# Design review: an antibody Fv against a GntR-family regulator

The target is a GntR-family regulatory protein from Micromonosporaceae.

Target sequence (residues cited without a prefix): MSEAAYLQVARDIREQVSSGQLKPGDKLPSFAALCESYGVSNTVIRAAMLLLKAEGLIDGRQGKGVYITKTPPR

Starting Fv (heavy chain H: and light chain L:, each numbered sequentially): VH: QVQLVQSGAEVKKPGASVKVSCKASGYSFEIHAINWMRQAPGQGLEWMGWIRASGGRKTYADKFQGRVTFTLDTSISTAYMELSRLRSDDTAVYYCARGEGFQMNLKYWGQGTLVTVSS VL: DVVMTQSPLSLPVTLGQPASISCRSSQSVLASSGFTPLHWYLQKPGQSPQLLIYLVSNRASGVPDRFSGSGSGTDFTLKISRVEAEDVGVYYCMQVLKFRPTFGQGTKLEIK

None of these binders has been made or assayed, so every structure and outcome is a prediction.

## 1. H:S54K and L:F99R

H:Ser54 in CDR-H2 hydrogen-bonds to Asp26, and L:Phe99 in CDR-L3 rests against Gln16 and Gln21. With H:S54K and L:F99R, the binder is predicted to grip the target about the same, and the start remains the running best.

The pose changes, however. H:Lys54 lies against Gly39 and Val40, while L:Arg99 forms a salt bridge with Glu36 and a hydrogen bond to Ser37. The tie therefore says little about either mutation in the original pose.

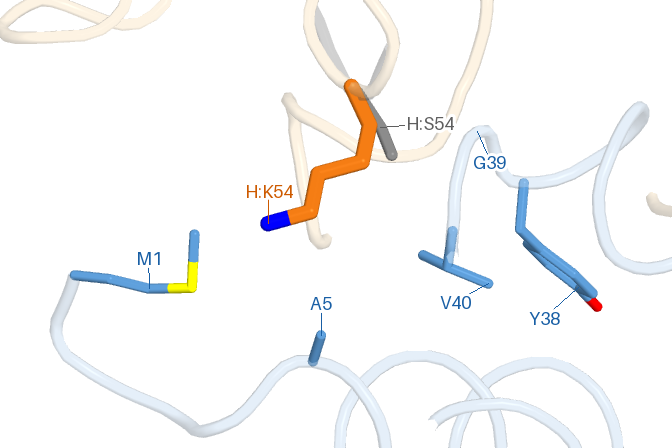
H:S54K near Gly39 and Val40, with the old binder laid onto the new pose, the old side chain gray, the new one orange and target residues blue. Each close-up shows one of several predicted models, with close polar atoms joined by dashes; a bond that most other predictions lack is treated as absent in the text.

## 2. H:I31V

H:Ile31 in CDR-H1 contacts Lys27 and Pro29. If H:I31V is engineered in, the target is expected to find the binder a far tighter partner. This becomes the running best.

H:Val31 keeps only the Lys27 contact, and L:Ser33 loses its hydrogen bond to Asp12. The shorter side chain may sit more easily against this target loop, but the contacts do not explain so large a gain.

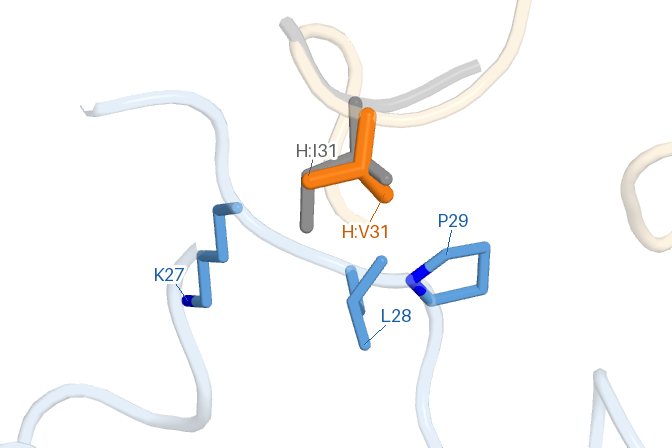
H:I31V beside Lys27, Leu28 and Pro29.

## 3. H:G55E and L:L55D

H:Gly55 in CDR-H2 grazes Asp26, while L:Leu55 in CDR-L2 leans on Tyr38. Should the binder carry H:G55E and L:L55D, its predicted affinity falls sharply, and both are set aside.

No reliable pose emerges. Repulsion from Asp26 and lost hydrophobic packing on Tyr38 are both plausible, but the trial cannot separate them.

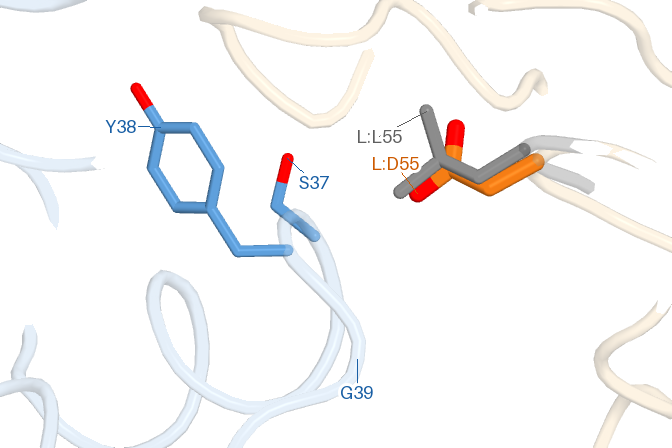
L:L55D with Ser37, Tyr38 and Gly39.

## 4. L:G34W and L:F35T

In CDR-L1, L:Gly34 brushes Gln8 and Arg11, and L:Phe35 packs against Gln8, Val9 and Tyr38. If the binder undergoes L:G34W and L:F35T, the complex is expected to form far less readily. The running best stands.

The variant cannot be placed with confidence. Tryptophan may crowd the target helix, or threonine may be too small and polar to replace the ring.

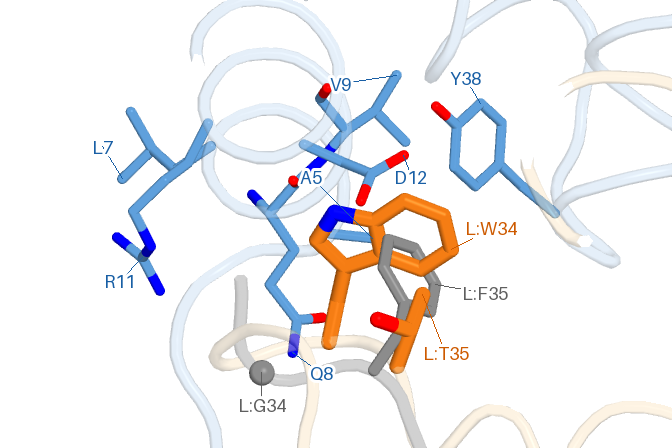
L:G34W and L:F35T laid onto the earlier pose, near Gln8, Val9, Arg11 and Tyr38.

## 5. L:F35Y

This mutation adds a hydroxyl to L:Phe35, the ring against Gln8, Val9 and Tyr38. The L:F35Y variant's modelled engagement with the target fades greatly, so phenylalanine stays.

Again the pose is uncertain. The site probably lacks either room for the hydroxyl or a partner to compensate for burying it.

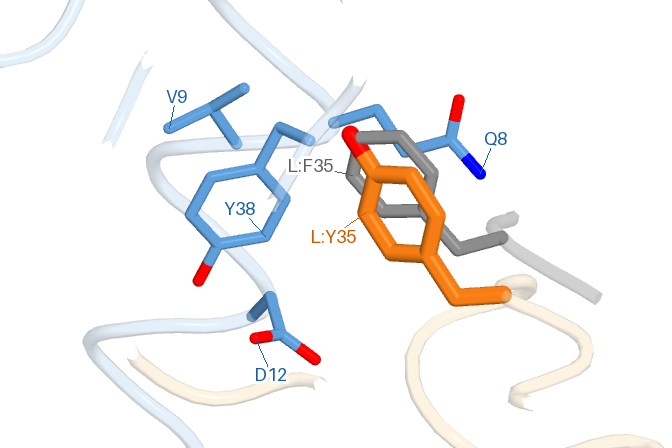
L:F35Y with Gln8, Val9, Asp12 and Tyr38.

## 6. H:E100Y

H:Glu100 in CDR-H3 contacts Glu36 and Ser37, placing its negative charge near that of Glu36. With H:E100Y, the binder's predicted grip worsens, and the mutation is dropped.

H:Tyr100 removes the repulsion and also reaches Ala33. However, H:Lys107 loses its packing and salt bridge with Glu36, and L:Tyr54 loses its hydrogen bond to the Glu36 backbone. The bulky ring seems to disturb its neighbours.

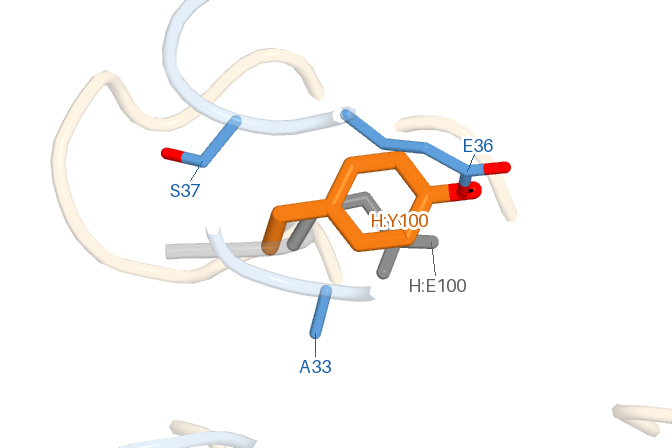
H:E100Y beside Ala33, Glu36 and Ser37.

## 7. H:G101N

H:Gly101 in CDR-H3 lies just within reach of Pro29 and Ser37. If H:G101N is introduced, the target is predicted to find the binder a looser partner. Glycine is retained.

H:Asn101 packs against Pro29, which does not explain the decline. The loop may need glycine's small size or backbone freedom.

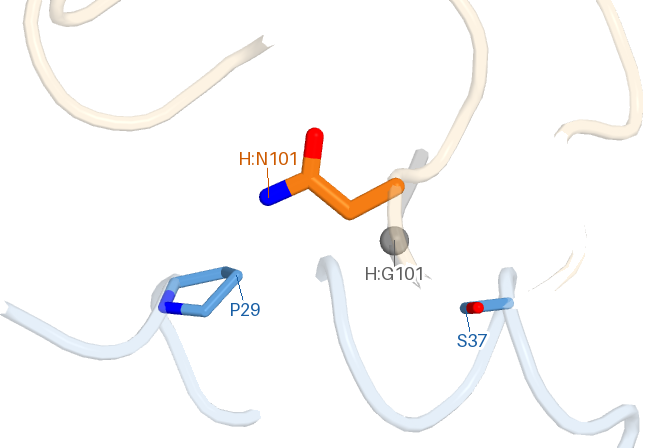
H:G101N near Pro29 and Ser37.

## 8. H:R52W and H:S54N

In CDR-H2, H:Arg52 hydrogen-bonds to the Gln21 backbone and forms a salt bridge with Asp26, while H:Ser54 now only skims Asp26 and Lys27. Should the binder carry H:R52W and H:S54N, its computed affinity rises. Both join H:I31V in the running best.

H:Trp52 packs against Leu22, and H:Asn54 contacts Asp26 and hydrogen-bonds to the Lys27 backbone. H:Glu30 gains a salt bridge with Lys27, H:Val31 reaches Leu28 and Pro29, and the charge of H:Arg57 no longer sits close to that of Lys23. Hydrophobic packing and backbone recognition may both help, though neither mutation can be credited alone.

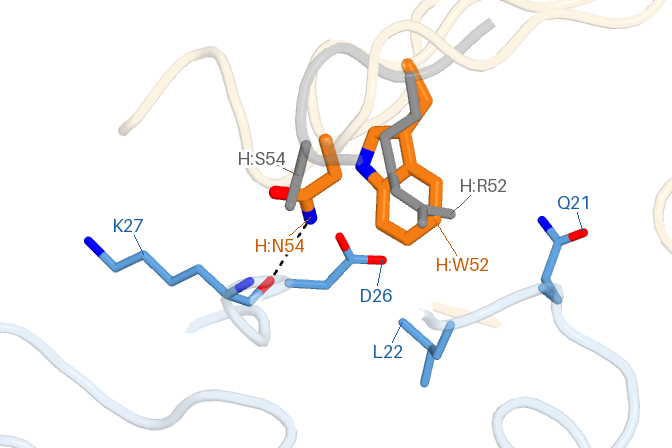
H:R52W and H:S54N with Gln21, Leu22, Asp26 and Lys27.

## 9. H:N54S and L:F99E

H:Asn54 engages Asp26 and the Lys27 backbone, and L:Phe99 covers Gln16 and Gln21. If the binder undergoes H:N54S and L:F99E, the complex is predicted to form less readily. Neither is kept.

Both new residues make only marginal contact. Packing also disappears between H:Val31 and Leu28, H:His32 and Pro29, and H:Trp50 and Gln21. Either mutation could be loosening the fit along this loop.

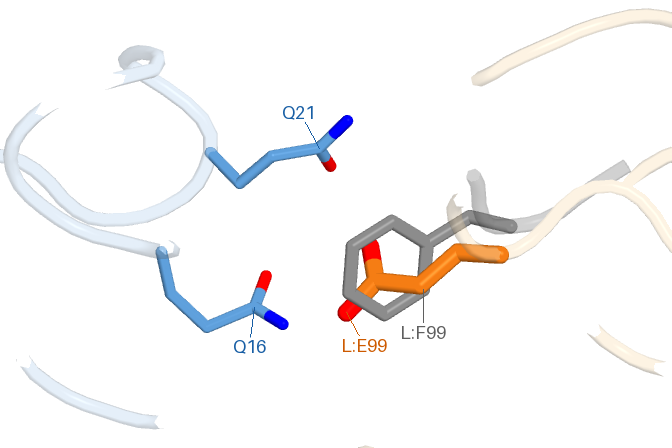
L:F99E beside Gln16 and Gln21.

## 10. H:R57D

H:Arg57 in CDR-H2 lies against Lys23 and now makes the Gln21 backbone hydrogen bond and Asp26 salt bridge once supplied by H:Arg52. The H:R57D variant's predicted engagement drops steeply, so arginine stays.

H:Asp57 forms a salt bridge with Lys23 but gives up arginine's interactions, and hydrogen bonds shift elsewhere. Pairing with Lys23 appears to be a poor exchange for holding Gln21 and Asp26.

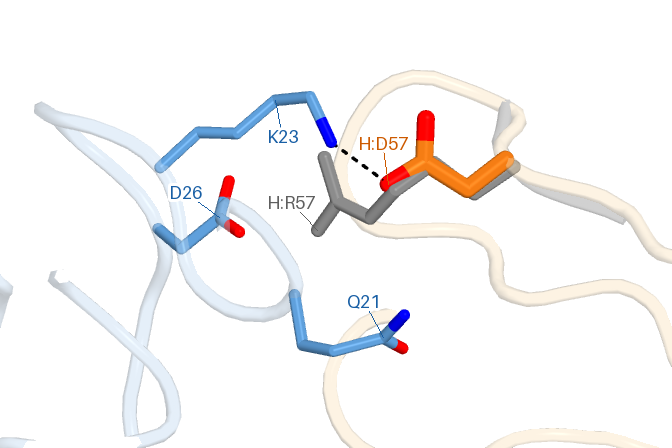
H:R57D with Gln21, Lys23 and Asp26.

## 11. L:S33T

L:Ser33 in CDR-L1 touches Asp12 and hydrogen-bonds through its own backbone to Arg11. With L:S33T, the binder is expected to grip less well, leaving the running best unchanged.

L:Thr33 adds hydrogen bonds to Gln8 and Asp12 and packs against Glu15. Meanwhile, L:Ser32 loses its hydrogen bond to Glu15, and the like charges of H:Arg57 and Lys23 draw together. These costs may outweigh the added contacts.

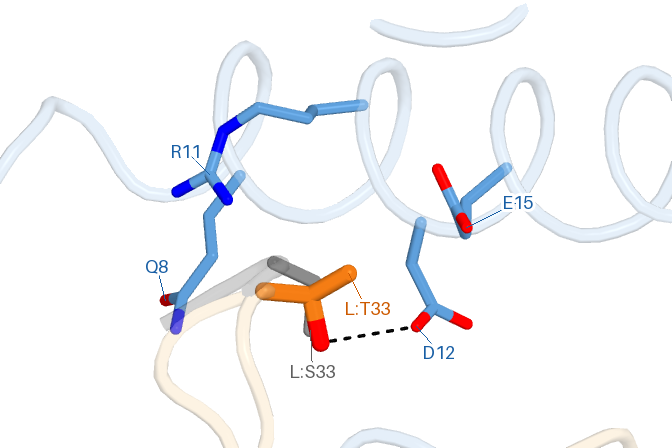
L:S33T among Gln8, Arg11, Asp12 and Glu15.

## 12. H:E100A

H:Glu100 still sits against Ser37 and the similarly charged Glu36. If H:E100A is built in, the target is predicted to find the binder a tighter partner. The mutation enters the running best.

H:Ala100 preserves that packing, and H:Asn105 gains packing and hydrogen bonds with Ser37, although L:Gly34 loses a backbone hydrogen bond to Gln8. Alanine probably relieves the repulsion while, unlike tyrosine, sparing the H:Lys107 salt bridge.

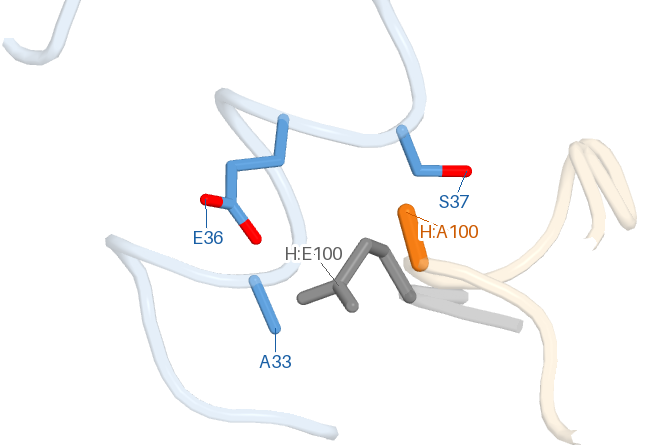
H:E100A beside Ala33, Glu36 and Ser37.

## 13. H:K107P and L:Y54Q

H:Lys107 in CDR-H3 forms a salt bridge with Glu36, and framework residue L:Tyr54 rests on Gly39. Should the binder carry H:K107P and L:Y54Q, its modelled affinity falls. Neither is carried forward.

H:Pro107 hardly reaches Glu36. L:Gln54 hydrogen-bonds to the Glu36 backbone and H:Tyr108 to its side chain, but H:Gly101 and H:Asn105 lose hydrogen bonds to Ser37, as does H:Arg57 to Gln21. The missing salt bridge or a proline-distorted loop could be responsible, though L:Y54Q may contribute.

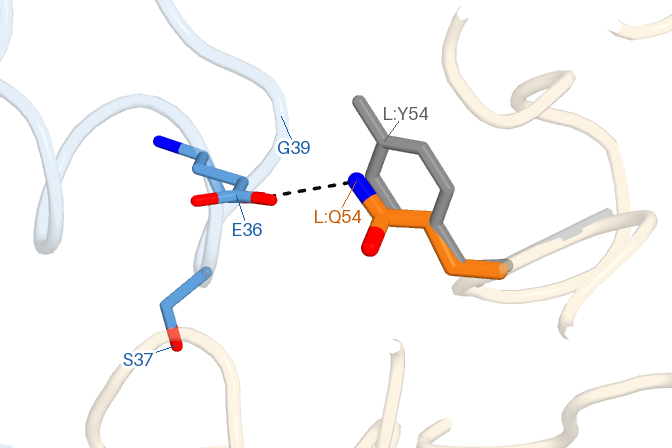
L:Y54Q near Glu36, Ser37 and Gly39.

## 14. H:N54Y

H:Asn54 contacts Asp26 and hydrogen-bonds to the Lys27 backbone. If the binder undergoes H:N54Y, the complex is expected to form much less readily. Asparagine stays.

H:Tyr54 packs against both residues without the hydrogen bond, and H:Val31 loses Leu28. Together with the serine in trial 9, this suggests that the pose favors an amide sized to reach the target backbone.

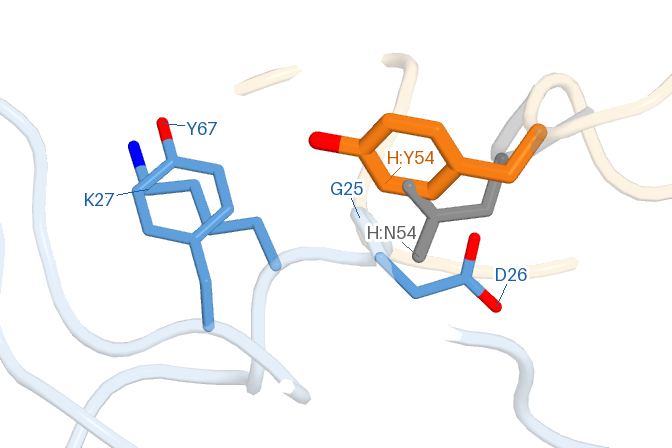
H:N54Y with Gly25, Asp26, Lys27 and Tyr67.

## 15. H:E30T and H:K107D

H:Glu30 in CDR-H1 now only grazes Lys27, while H:Lys107 pairs with Glu36. Predicted engagement fades sharply in the H:E30T and H:K107D variant, which is set aside.

H:Thr30 has no lasting target contact. H:Asp107 puts a negative charge beside Glu36, which loses its contacts with H:Ala100 and H:Asn105 while gaining one with L:Tyr54. Charge reversal is the likelier cause, consistent with trial 13, but neither trial isolates it.

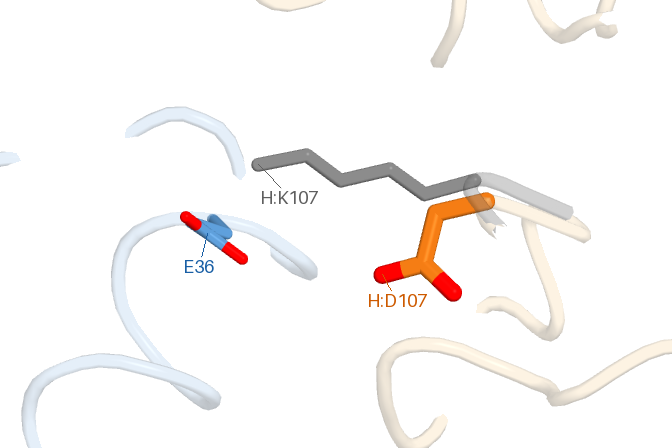
H:K107D beside Glu36.

## 16. H:W52Y

H:Trp52 lies against Leu22. With H:W52Y, the binder's computed grip is about the same, and the running best keeps tryptophan.

H:Tyr52 also packs against Leu22, suggesting that either aromatic side chain can cover this hydrophobic spot.

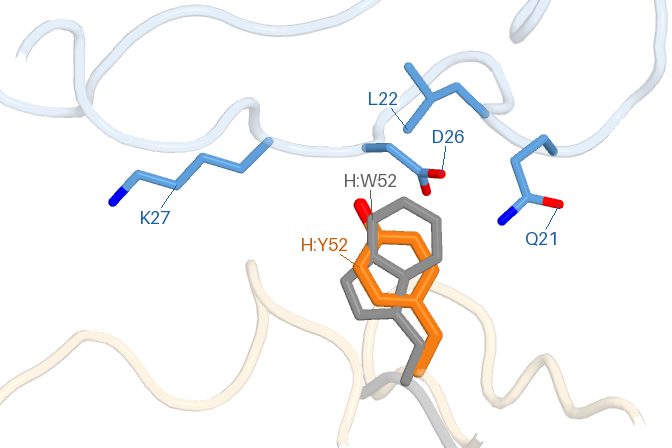
H:W52Y with Gln21, Leu22, Asp26 and Lys27.

## 17. H:Y108H

H:Tyr108 in CDR-H3 makes glancing contact with Glu36. If H:Y108H is engineered in, the target is expected to find the binder an essentially unchanged partner. Tyrosine is retained.

H:His108 makes no persistent contact, so this position probably contributes little.

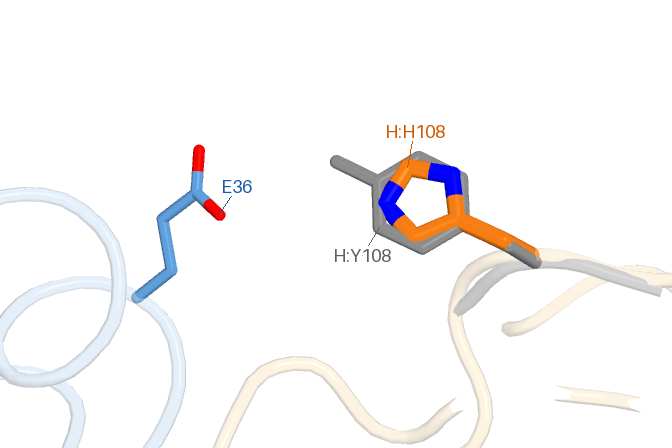
H:Y108H with Glu36.

## The overall best and what the target wants

The best design comes from trial 12 and carries H:I31V, H:R52W, H:S54N and H:E100A. It is predicted to bind far better than the start, with a confidently modelled interface.

Its sequence: VH: QVQLVQSGAEVKKPGASVKVSCKASGYSFEVHAINWMRQAPGQGLEWMGWIWANGGRKTYADKFQGRVTFTLDTSISTAYMELSRLRSDDTAVYYCARGAGFQMNLKYWGQGTLVTVSS VL: DVVMTQSPLSLPVTLGQPASISCRSSQSVLASSGFTPLHWYLQKPGQSPQLLIYLVSNRASGVPDRFSGSGSGTDFTLKISRVEAEDVGVYYCMQVLKFRPTFGQGTKLEIK

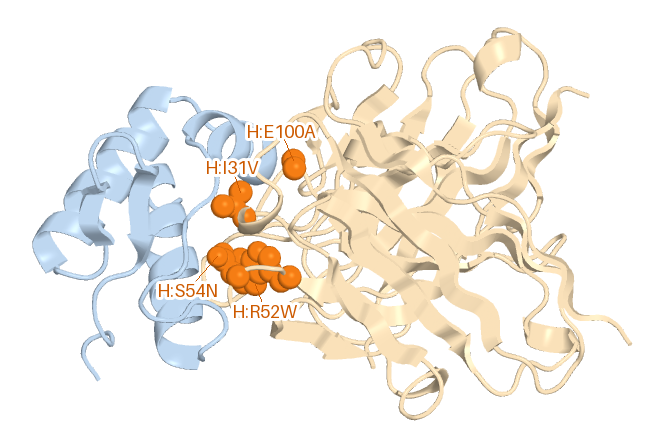
The final complex, with the target pale blue, the binder pale orange and side chains that differ from the start as orange spheres.

The modelled interface centres on H:Phe102, which contacts Ile13, Gln16, Leu22, Leu28, Pro29, Leu34 and Tyr38, and on H:Gln103, which hydrogen-bonds to Asp12 and Ser37. Neither is varied, so their importance is inferred from structure alone.

Along the loop from Gln21 to Pro29, the predictions favor compact H:Val31, tryptophan or tyrosine at H:52, the backbone-binding amide of H:Asn54, and positive H:Arg57 opposite Asp26. Around Glu36 and Ser37, they favor small, neutral H:Ala100 and H:Gly101. Against Gln8, Val9 and Tyr38, they favor the plain ring of L:Phe35. Paired mutations give more tentative support to positive H:Lys107 and hydrophobic L:Leu55 and L:Phe99.

The predictions argue against acidic side chains facing Asp26 or Glu36, tyrosine at H:54, H:100 or L:35, and even modest enlargement of H:Gly101 or L:Ser33, where added contacts come with weaker modelled binding.